The starting design is a 67-residue minibinder, modelled with two helices and their connecting loop lying against an archaeal RNA 2',3'-cyclic phosphodiesterase.

Target sequence: MRLFVAIRLPKEMIPAVERAAAPLDGALGARVLPRESYHLTLKFLGETPNERLEEIKQALSKIKFQPFDVHLSGAGAFPSKGIPRAIWIGGESQGAGELAQKIEEALFFLGLPKEHFSVHLTVARSKGVADMEDFLKTGEVGTFGVRSFCLMKSSLTPAGALYEVLKEFAAQG

Starting binder: MITKEEYIKIQNDFKQLARAIDDDAYFFFGDDSELSLAVAKQFIEVRDKYNKAFIKYNKQLEEEANQ

Modelled complex:
Amino acid sequence: MRLFVAIRLPKEMIPAVERAAAPLDGALGARVLPRESYHLTLKFLGETPNERLEEIKQALSKIKFQPFDVHLSGAGAFPSKGIPRAIWIGGESQGAGELAQKIEEALFFLGLPKEHFSVHLTVARSKGVADMEDFLKTGEVGTFGVRSFCLMKSSLTPAGALYEVLKEFAAQG
Amino acid sequence: MITKEEYIKIQNDFKQLARAIDDDAYFFFGDDSELSLAVAKQFIEVRDKYNKAFIKYNKQLEEEANQ
């Protein structure tokens, strides 16, 4: 199974994110992702044996965290140099960074490379030269509260990845 | 010598490109062979840059811990 740990974008934020991504809609070279796919990845686990699913769920269930905010602002692309392939809205969140660190520690037994967290909400893919000039001027987008994170499964289709929530883990309080 | 900030940028380029390709392979490797080749070449370059940076940065951390 292809697994990752993420914060799902709340429905209230979708209009603000879609307004920020509007310059990319219909733009040459970019494919805007469906709103159902919007999320902030906390850790990518990759192809994971089914036998390990319960270990992962149990490790994640021990994490305690308080609700926190995510501030979305700015725009960019990966790779940071050369032709962009993933086009994203940026941001800041001390709470999300702390949660990502707890997830790294809880899942250390998987032997995955340690990752540093930063806020990236992918809104589009680029296959070639994309007209991103207006999108890259994105400033403030919005702030939302986080009260849970999810263990997610992704499945590849011709239309892109399909995401399934395997388990949701609530904040304290 | 690589700074922590520079290492994080290189790591993000690789992991997010790899993730994008894994999630949307049909988009990146469709019928256009020239664009598909360009994506593959870019992935190899980004991967190789990250592999070199990973070795170098972890060696720096070991040397700092031993001082």
């Amino acid at each position: 199974m292809r697994l990752f740990v993420a914060i799902r974008l709340p429905k209230e934020m979708i209009p603000a994110v879609e307004r920020a991504a509007a310059p990319l809609d219909g733009a040459l070279g970019a494919r805007v992702l469906p709103r159902e796919s919007y999320h902030l990845t906390l850790k990518f686990l990759g192809e994971t044996p089914n036998e390990r699913l319960e270990e992962i769920k149990q490790a994640l269930s021990k994490i305690k965290f308080q609700p926190f905010d995510v501030h979305l602002s700015g725009a960019g692309a990966f790779p940071s140099k050369g032709i962009p392939r993933a086009i994203w809205i940026g941001g800041e969140s001390q709470g999300a960074g702390e949660l990502a660190q707890k997830i790294e520690e809880a899942l250390f037994f998987l032997g995955l490379p340690k990752e540093h967290f930063s806020v990236h909400l992918t809104v589009a893919r680029s296959k070639g030269v994309a007209d991103m000039e207006d999108f890259l001027k994105t400033g403030e987008v919005g702030t939302f509260g986080v009260r849970s994170f999810c263990l997610m499964k992704s499945s590849l289709t011709p239309a892109g990845a399909l995401y399934e929530v395997l388990k949701e883990f609530a904040a304290q309080g | 010598m690589i700074t922590k900030e520079e290492y994080i940028k290189i790591q993000n380029d690789f992991k997010q490109l790899a993730r994008a390709i894994d999630d949307d392979a049909y988009f990146f490797f469709g019928d256009d062979s020239e664009l598909s080749l360009a994506v593959a070449k870019q992935f190899i370059e980004v991967r190789d840059k990250y592999n070199k940076a990973f070795i170098k940065y972890n060696k720096q951390l070991e040397e700092e811990a031993n001082q």

The binder's first helix runs from the target's Glu115 and His116, past Phe78, to Arg2 and Arg125. The connecting loop sets acidic and aromatic side chains against a basic stretch of the target, and the second helix leans on the target's Pro79, Arg85 and Lys127. All structures and binding effects here are computed, and would take experiments to confirm. Each candidate is made from the template, meaning the best design so far, and compared with it.

Basically, the first candidate, K15H with Q16M and D24A, pushes predicted binding sharply downward. In the template, Lys15 and Asp24 form salt bridges with the target's Glu115 and Arg31, while Gln16 rests on its Phe78. The candidate cannot be placed reliably. Losing the charge pairs is a plausible cause, but the mutations cannot be judged separately.

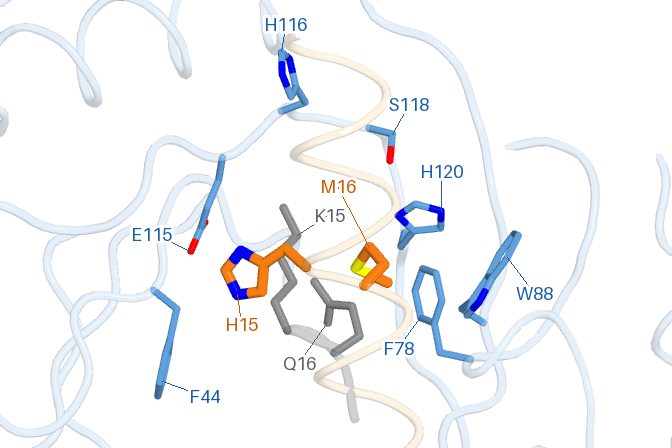
K15H and Q16M on the template's pose near target Phe44, Phe78 and Glu115, with old side chains gray, new ones orange and target residues blue. In every panel, a dashed line is a polar contact in that particular model; the text goes by what most predictions agree on, which may be fewer bonds.

With D13G, predicted binding comes out far weaker than for the template. The binder's Asp13 sits against the target's Pro79 and hydrogen bonds to both the backbone and side chain of its Ser80. Glycine has no side chain to do this and also tends to loosen helices, either of which could explain why no convincing binding mode emerges.

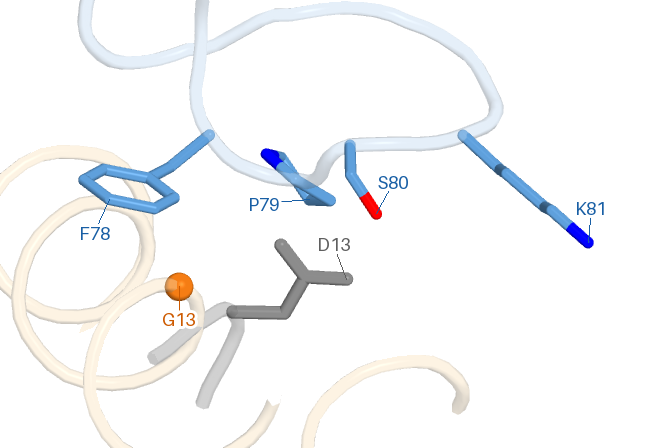
D13G on the template's pose, beside target Pro79 and Ser80.

Change: K4R. Predicted effect on the binder's hold: neither tighter nor looser. Lysine and arginine both just graze the target's His116, so this swap keeps a positive charge at the fringe of the interface and alters little. The template stays as it is.

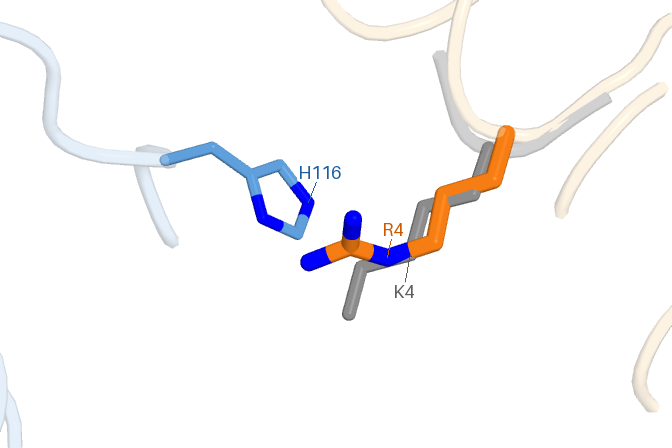
K4R beside target His116.

Basically, combining A20Y, D24E and F27V drives modelled binding far downward. The binder's Ala20 and Phe27 both touch the target's Arg125, and Asp24 pairs with its Arg31. The new arrangement is uncertain. Tyrosine may crowd a tight spot, glutamate may shift the charge pair, and valine probably covers less surface than a ring.

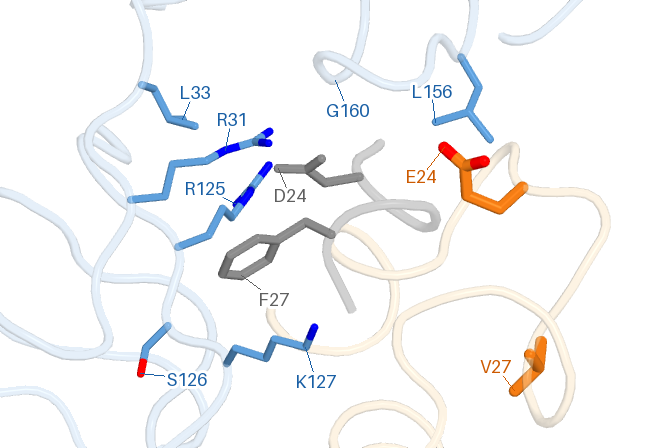
F27V and D24E on the template's pose, near target Arg31, Arg125 and Lys127.

With K4L, D13P and Y26W, computed binding comes out much weaker, and the binder finds no dependable position. Proline removes Asp13's hydrogen bonds to target Ser80 and may kink the helix, making it a natural suspect. However, the binder's Tyr26 lies along target Leu156, Thr157 and Pro158, where a larger ring might also fit poorly.

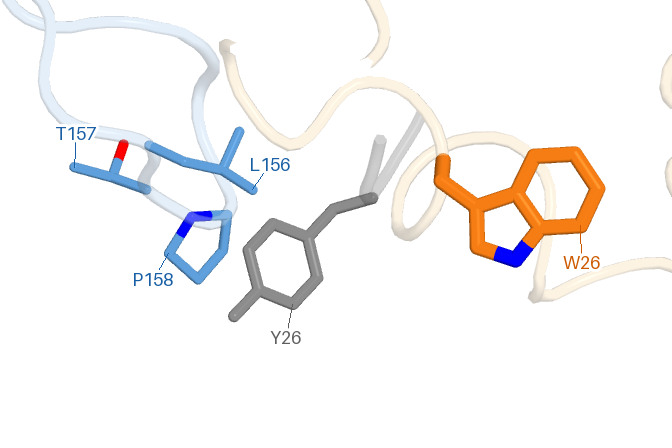
Y26W on the template's pose, against target Leu156, Thr157 and Pro158.

Change: K15Y. Expected effect on the binder's hold: about the same. Tyrosine still lies against the target's Glu115 but cannot form lysine's salt bridge, and the backbone of binder Phe27 loses its hydrogen bond to target Lys127. Neither interaction seems essential, though the mutation is not carried forward.

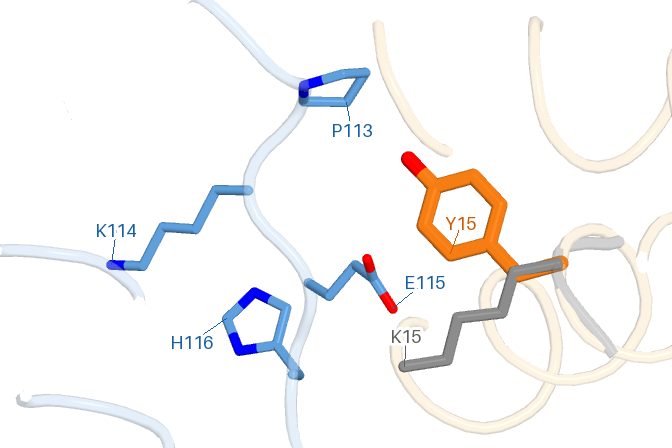
K15Y next to target Glu115 and His116.

Basically, D23Y sends predicted binding steeply downward. The binder's Asp23 bridges the target's Arg2 and Arg125, hydrogen bonds to its Tyr163, and meets its Ala161 backbone to backbone. The mutant has no trustworthy placement, which suggests that a bulky neutral ring cannot stand in for a compact carboxylate between arginines.

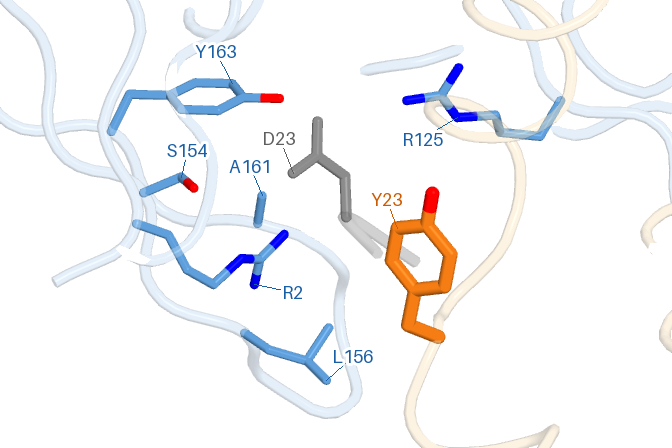
D23Y on the template's pose, among target Arg2, Arg125 and Tyr163.

With R19Y, F27W and F28I, modelled binding comes out far below the template's. Tyr19 keeps arginine's contact with target Phe44 but loses Phe4 and the hydrogen bonds to His39 and Thr41. Ile28 gives up phenylalanine's packing against target Arg85 and Arg125 and only brushes Lys127. Trp27 extends to target Gly29 and Ala30, and binder Asp22 gains a salt bridge to target Arg2, but these additions apparently do not compensate.

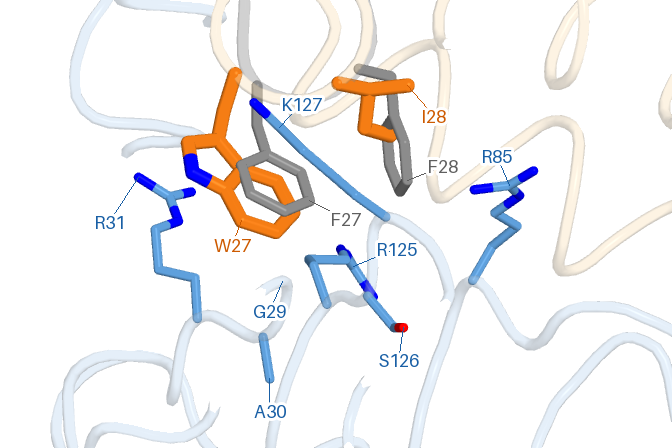
F27W and F28I near target Arg31, Arg85, Arg125 and Lys127.

Change: F27T, F28Y and V39I. Predicted effect on the hold: much looser. The template's Phe27 and Phe28 lie against target arginines, while its Val39 hardly reaches target Arg85. The new contacts are too uncertain to read, but a smaller side chain at 27 and an added hydroxyl at 28 could both disturb the loop's fit.

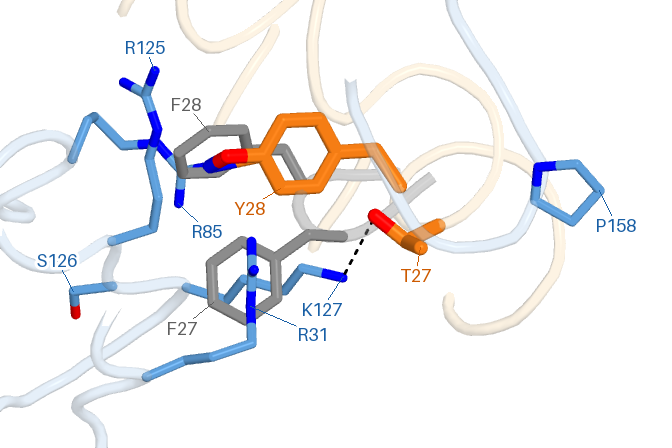
F27T and F28Y near target Arg31, Arg85 and Arg125.

Basically, F27Q alone pushes computed binding far downward, leaving no well-defined complex. The binder's Phe27 normally spreads across the target's Arg31, Arg125, Ser126 and Lys127. Aromatic rings pack well against long basic side chains, and flexible, polar glutamine probably cannot supply the same flat surface.

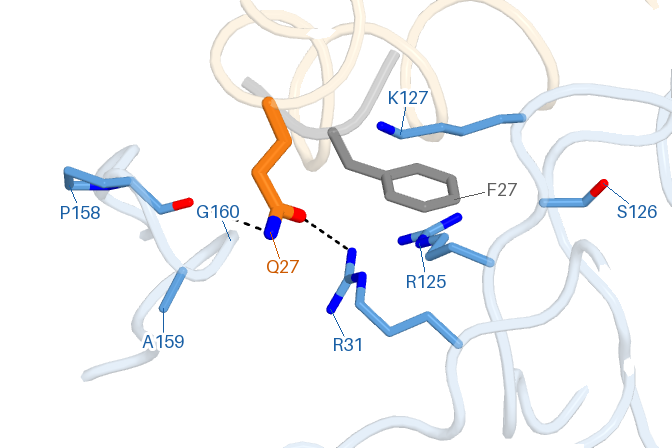
F27Q beside target Arg31, Arg125, Ser126 and Lys127.

With Q16R, D22A and A38G, binding is expected to be much weaker, and the binder's placement is unresolved. In the template, Gln16 touches target Phe78, the Asp22 backbone bonds to target Arg2, and Ala38 skims target Arg85. Arginine may suit its aromatic surroundings poorly, or glycine may destabilize the second helix.

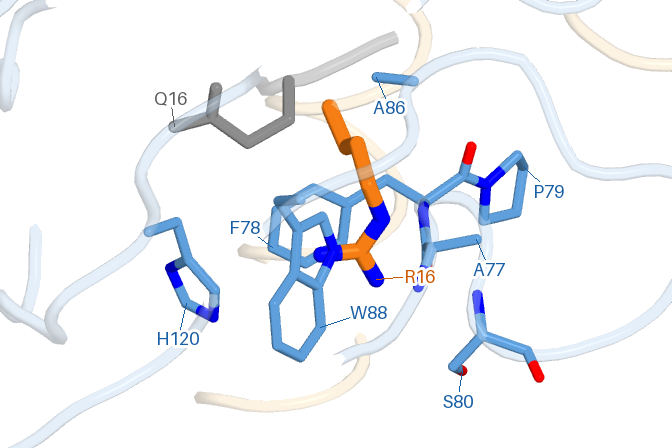
Q16R on the template's pose, near target Phe78, Trp88 and His120.

Change: Q16H. Predicted effect on the hold: tighter. Histidine keeps glutamine's contact with the target's Phe78 and also reaches its Phe44, plausibly because a flat ring fits well among aromatic neighbours. The backbone hydrogen bond from binder Phe27 to target Lys127 disappears, but this candidate becomes the template.

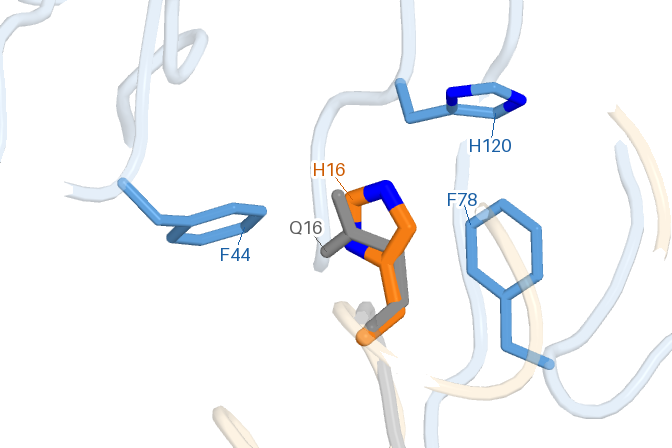
Q16H with target Phe44, Phe78 and His120.

Basically, H16I pushes modelled binding a long way downward. Isoleucine touches the target's Phe44 and Phe78 just as histidine does, so the contacts do not explain the drop. A flat, partly polar ring may suit this spot better than a branched hydrocarbon. His16 stays.

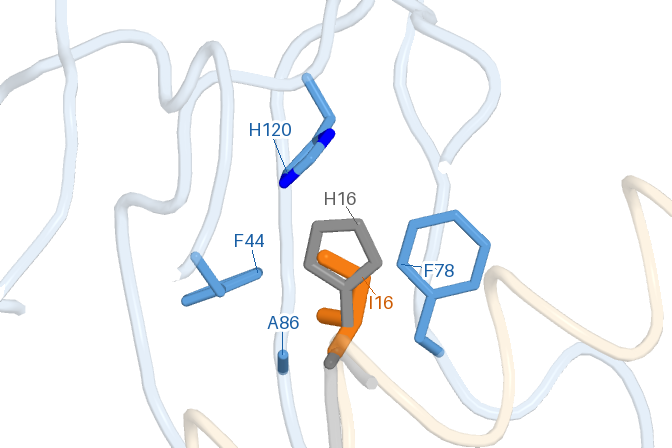
H16I with target Phe44, Phe78, Ala86 and His120.

With Q11E, R19D and D22A, predicted binding comes out stronger than for the template. Glu11 loses a hydrogen bond to the target's Lys114 backbone, keeps those to His116, and settles against Glu115 and His116. Asp19 stays on target Phe44 and trades arginine's contacts with Phe4, His39 and Thr41 for a salt bridge to Arg2. Ala22 rests against that same arginine in place of a backbone hydrogen bond. Better charge matching may contribute, though no mutation is tested alone. All three pass into the template.

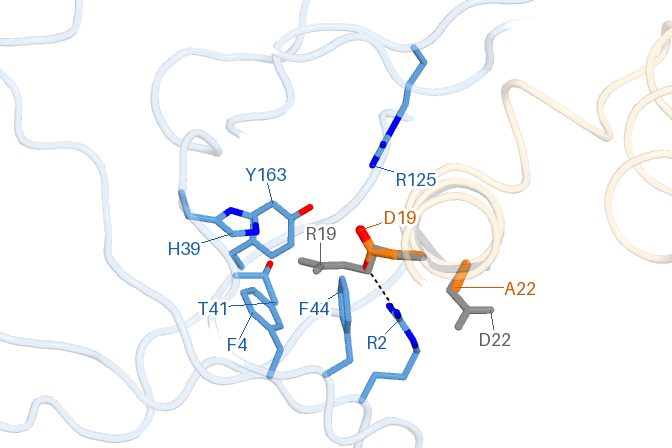
R19D and D22A near target Arg2, His39, Thr41 and Phe44.

Change: E11K. Computed effect on the hold: far looser. Lysine bonds to the target's Lys114 backbone but loses glutamate's contacts with Glu115 and His116. Binder Tyr7 and Lys15 also lose contacts with target His116, and Ala22 leaves target Arg2, suggesting that the charge reversal unsettles the helix more widely.

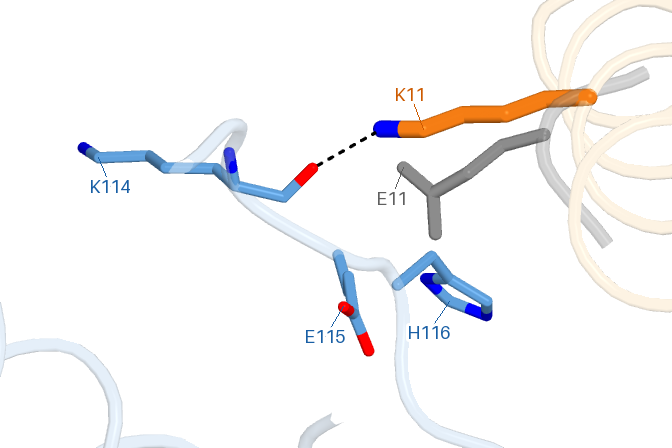
E11K beside target Lys114, Glu115 and His116.

Basically, D13H, D23L and F27W together pull predicted binding far downward, with no credible docked arrangement. Leucine cannot keep Asp23's salt bridges to target Arg2 and Arg125, histidine may disrupt Asp13's bonds to target Ser80, and tryptophan enlarges the ring beside target Lys127. Their separate shares of the loss are unknown.

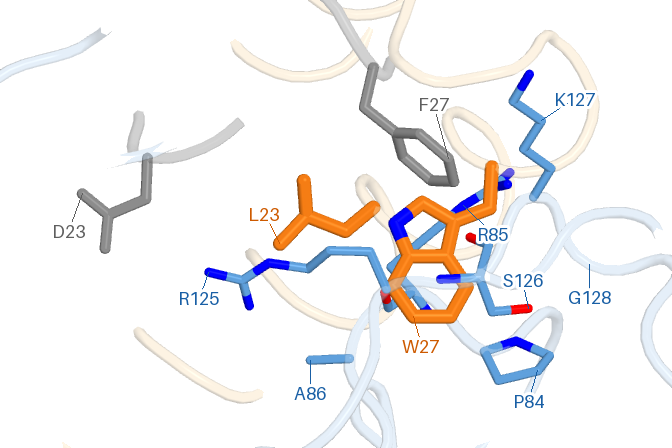
D23L and F27W on the template's pose, with target Arg85, Arg125 and Lys127.

With N12L, D13S and D23W, modelled binding comes out much weaker than for the template, and the new contacts cannot be assigned. The original side chains hydrogen bond to the target's Ser118, Ser80 and Tyr163, respectively. Disturbing those bonds while removing the charge at binder position 23 probably costs too much polar anchoring.

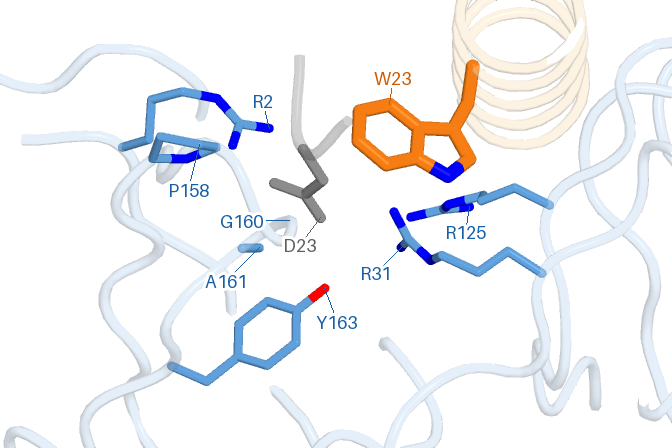
D23W on the template's pose, near target Arg2, Arg125 and Tyr163.

The best design overall carries Q11E, Q16H, R19D and D22A, and is predicted to bind far better than the starting design.

Final binder: MITKEEYIKIENDFKHLADAIADDAYFFFGDDSELSLAVAKQFIEVRDKYNKAFIKYNKQLEEEANQ

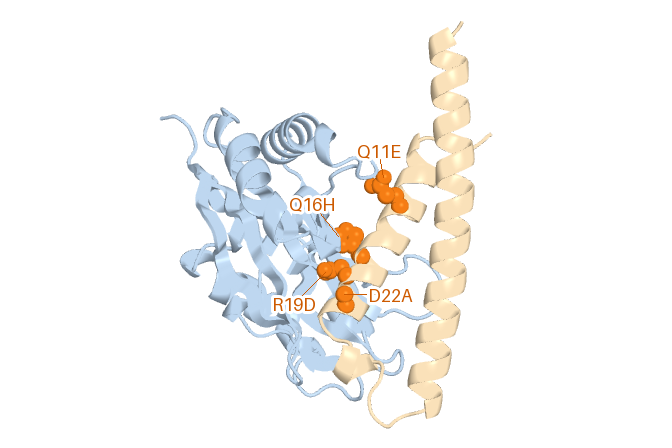
The final complex, with the target pale blue, the binder pale orange and side chains that differ from the start as orange spheres.

For this target, the predictions favor a helix and loop that present acids and flat rings. Asp23 belongs between the target's Arg2 and Arg125, and Asp13 against its Ser80. Phenylalanine is favored at binder position 27, over the target's Arg31, Arg125 and Lys127, and histidine at 16, against its Phe44 and Phe78. Glutamate suits position 11, by the target's His116, far better than lysine. Single mutations support each of these choices.

The case for the binder's Asn12, Asp19, Ala22, Asp24 and Phe28 is less direct, resting on modelled contacts and combined mutations. Positions 4 and 15 tolerate arginine and tyrosine, respectively, without gain. The predictions argue against stripping the acids from 13 or 23, shrinking the ring at 27, or placing lysine at 11 or isoleucine at 16. They favor matching the charge and shape of each site over simply adding bulk.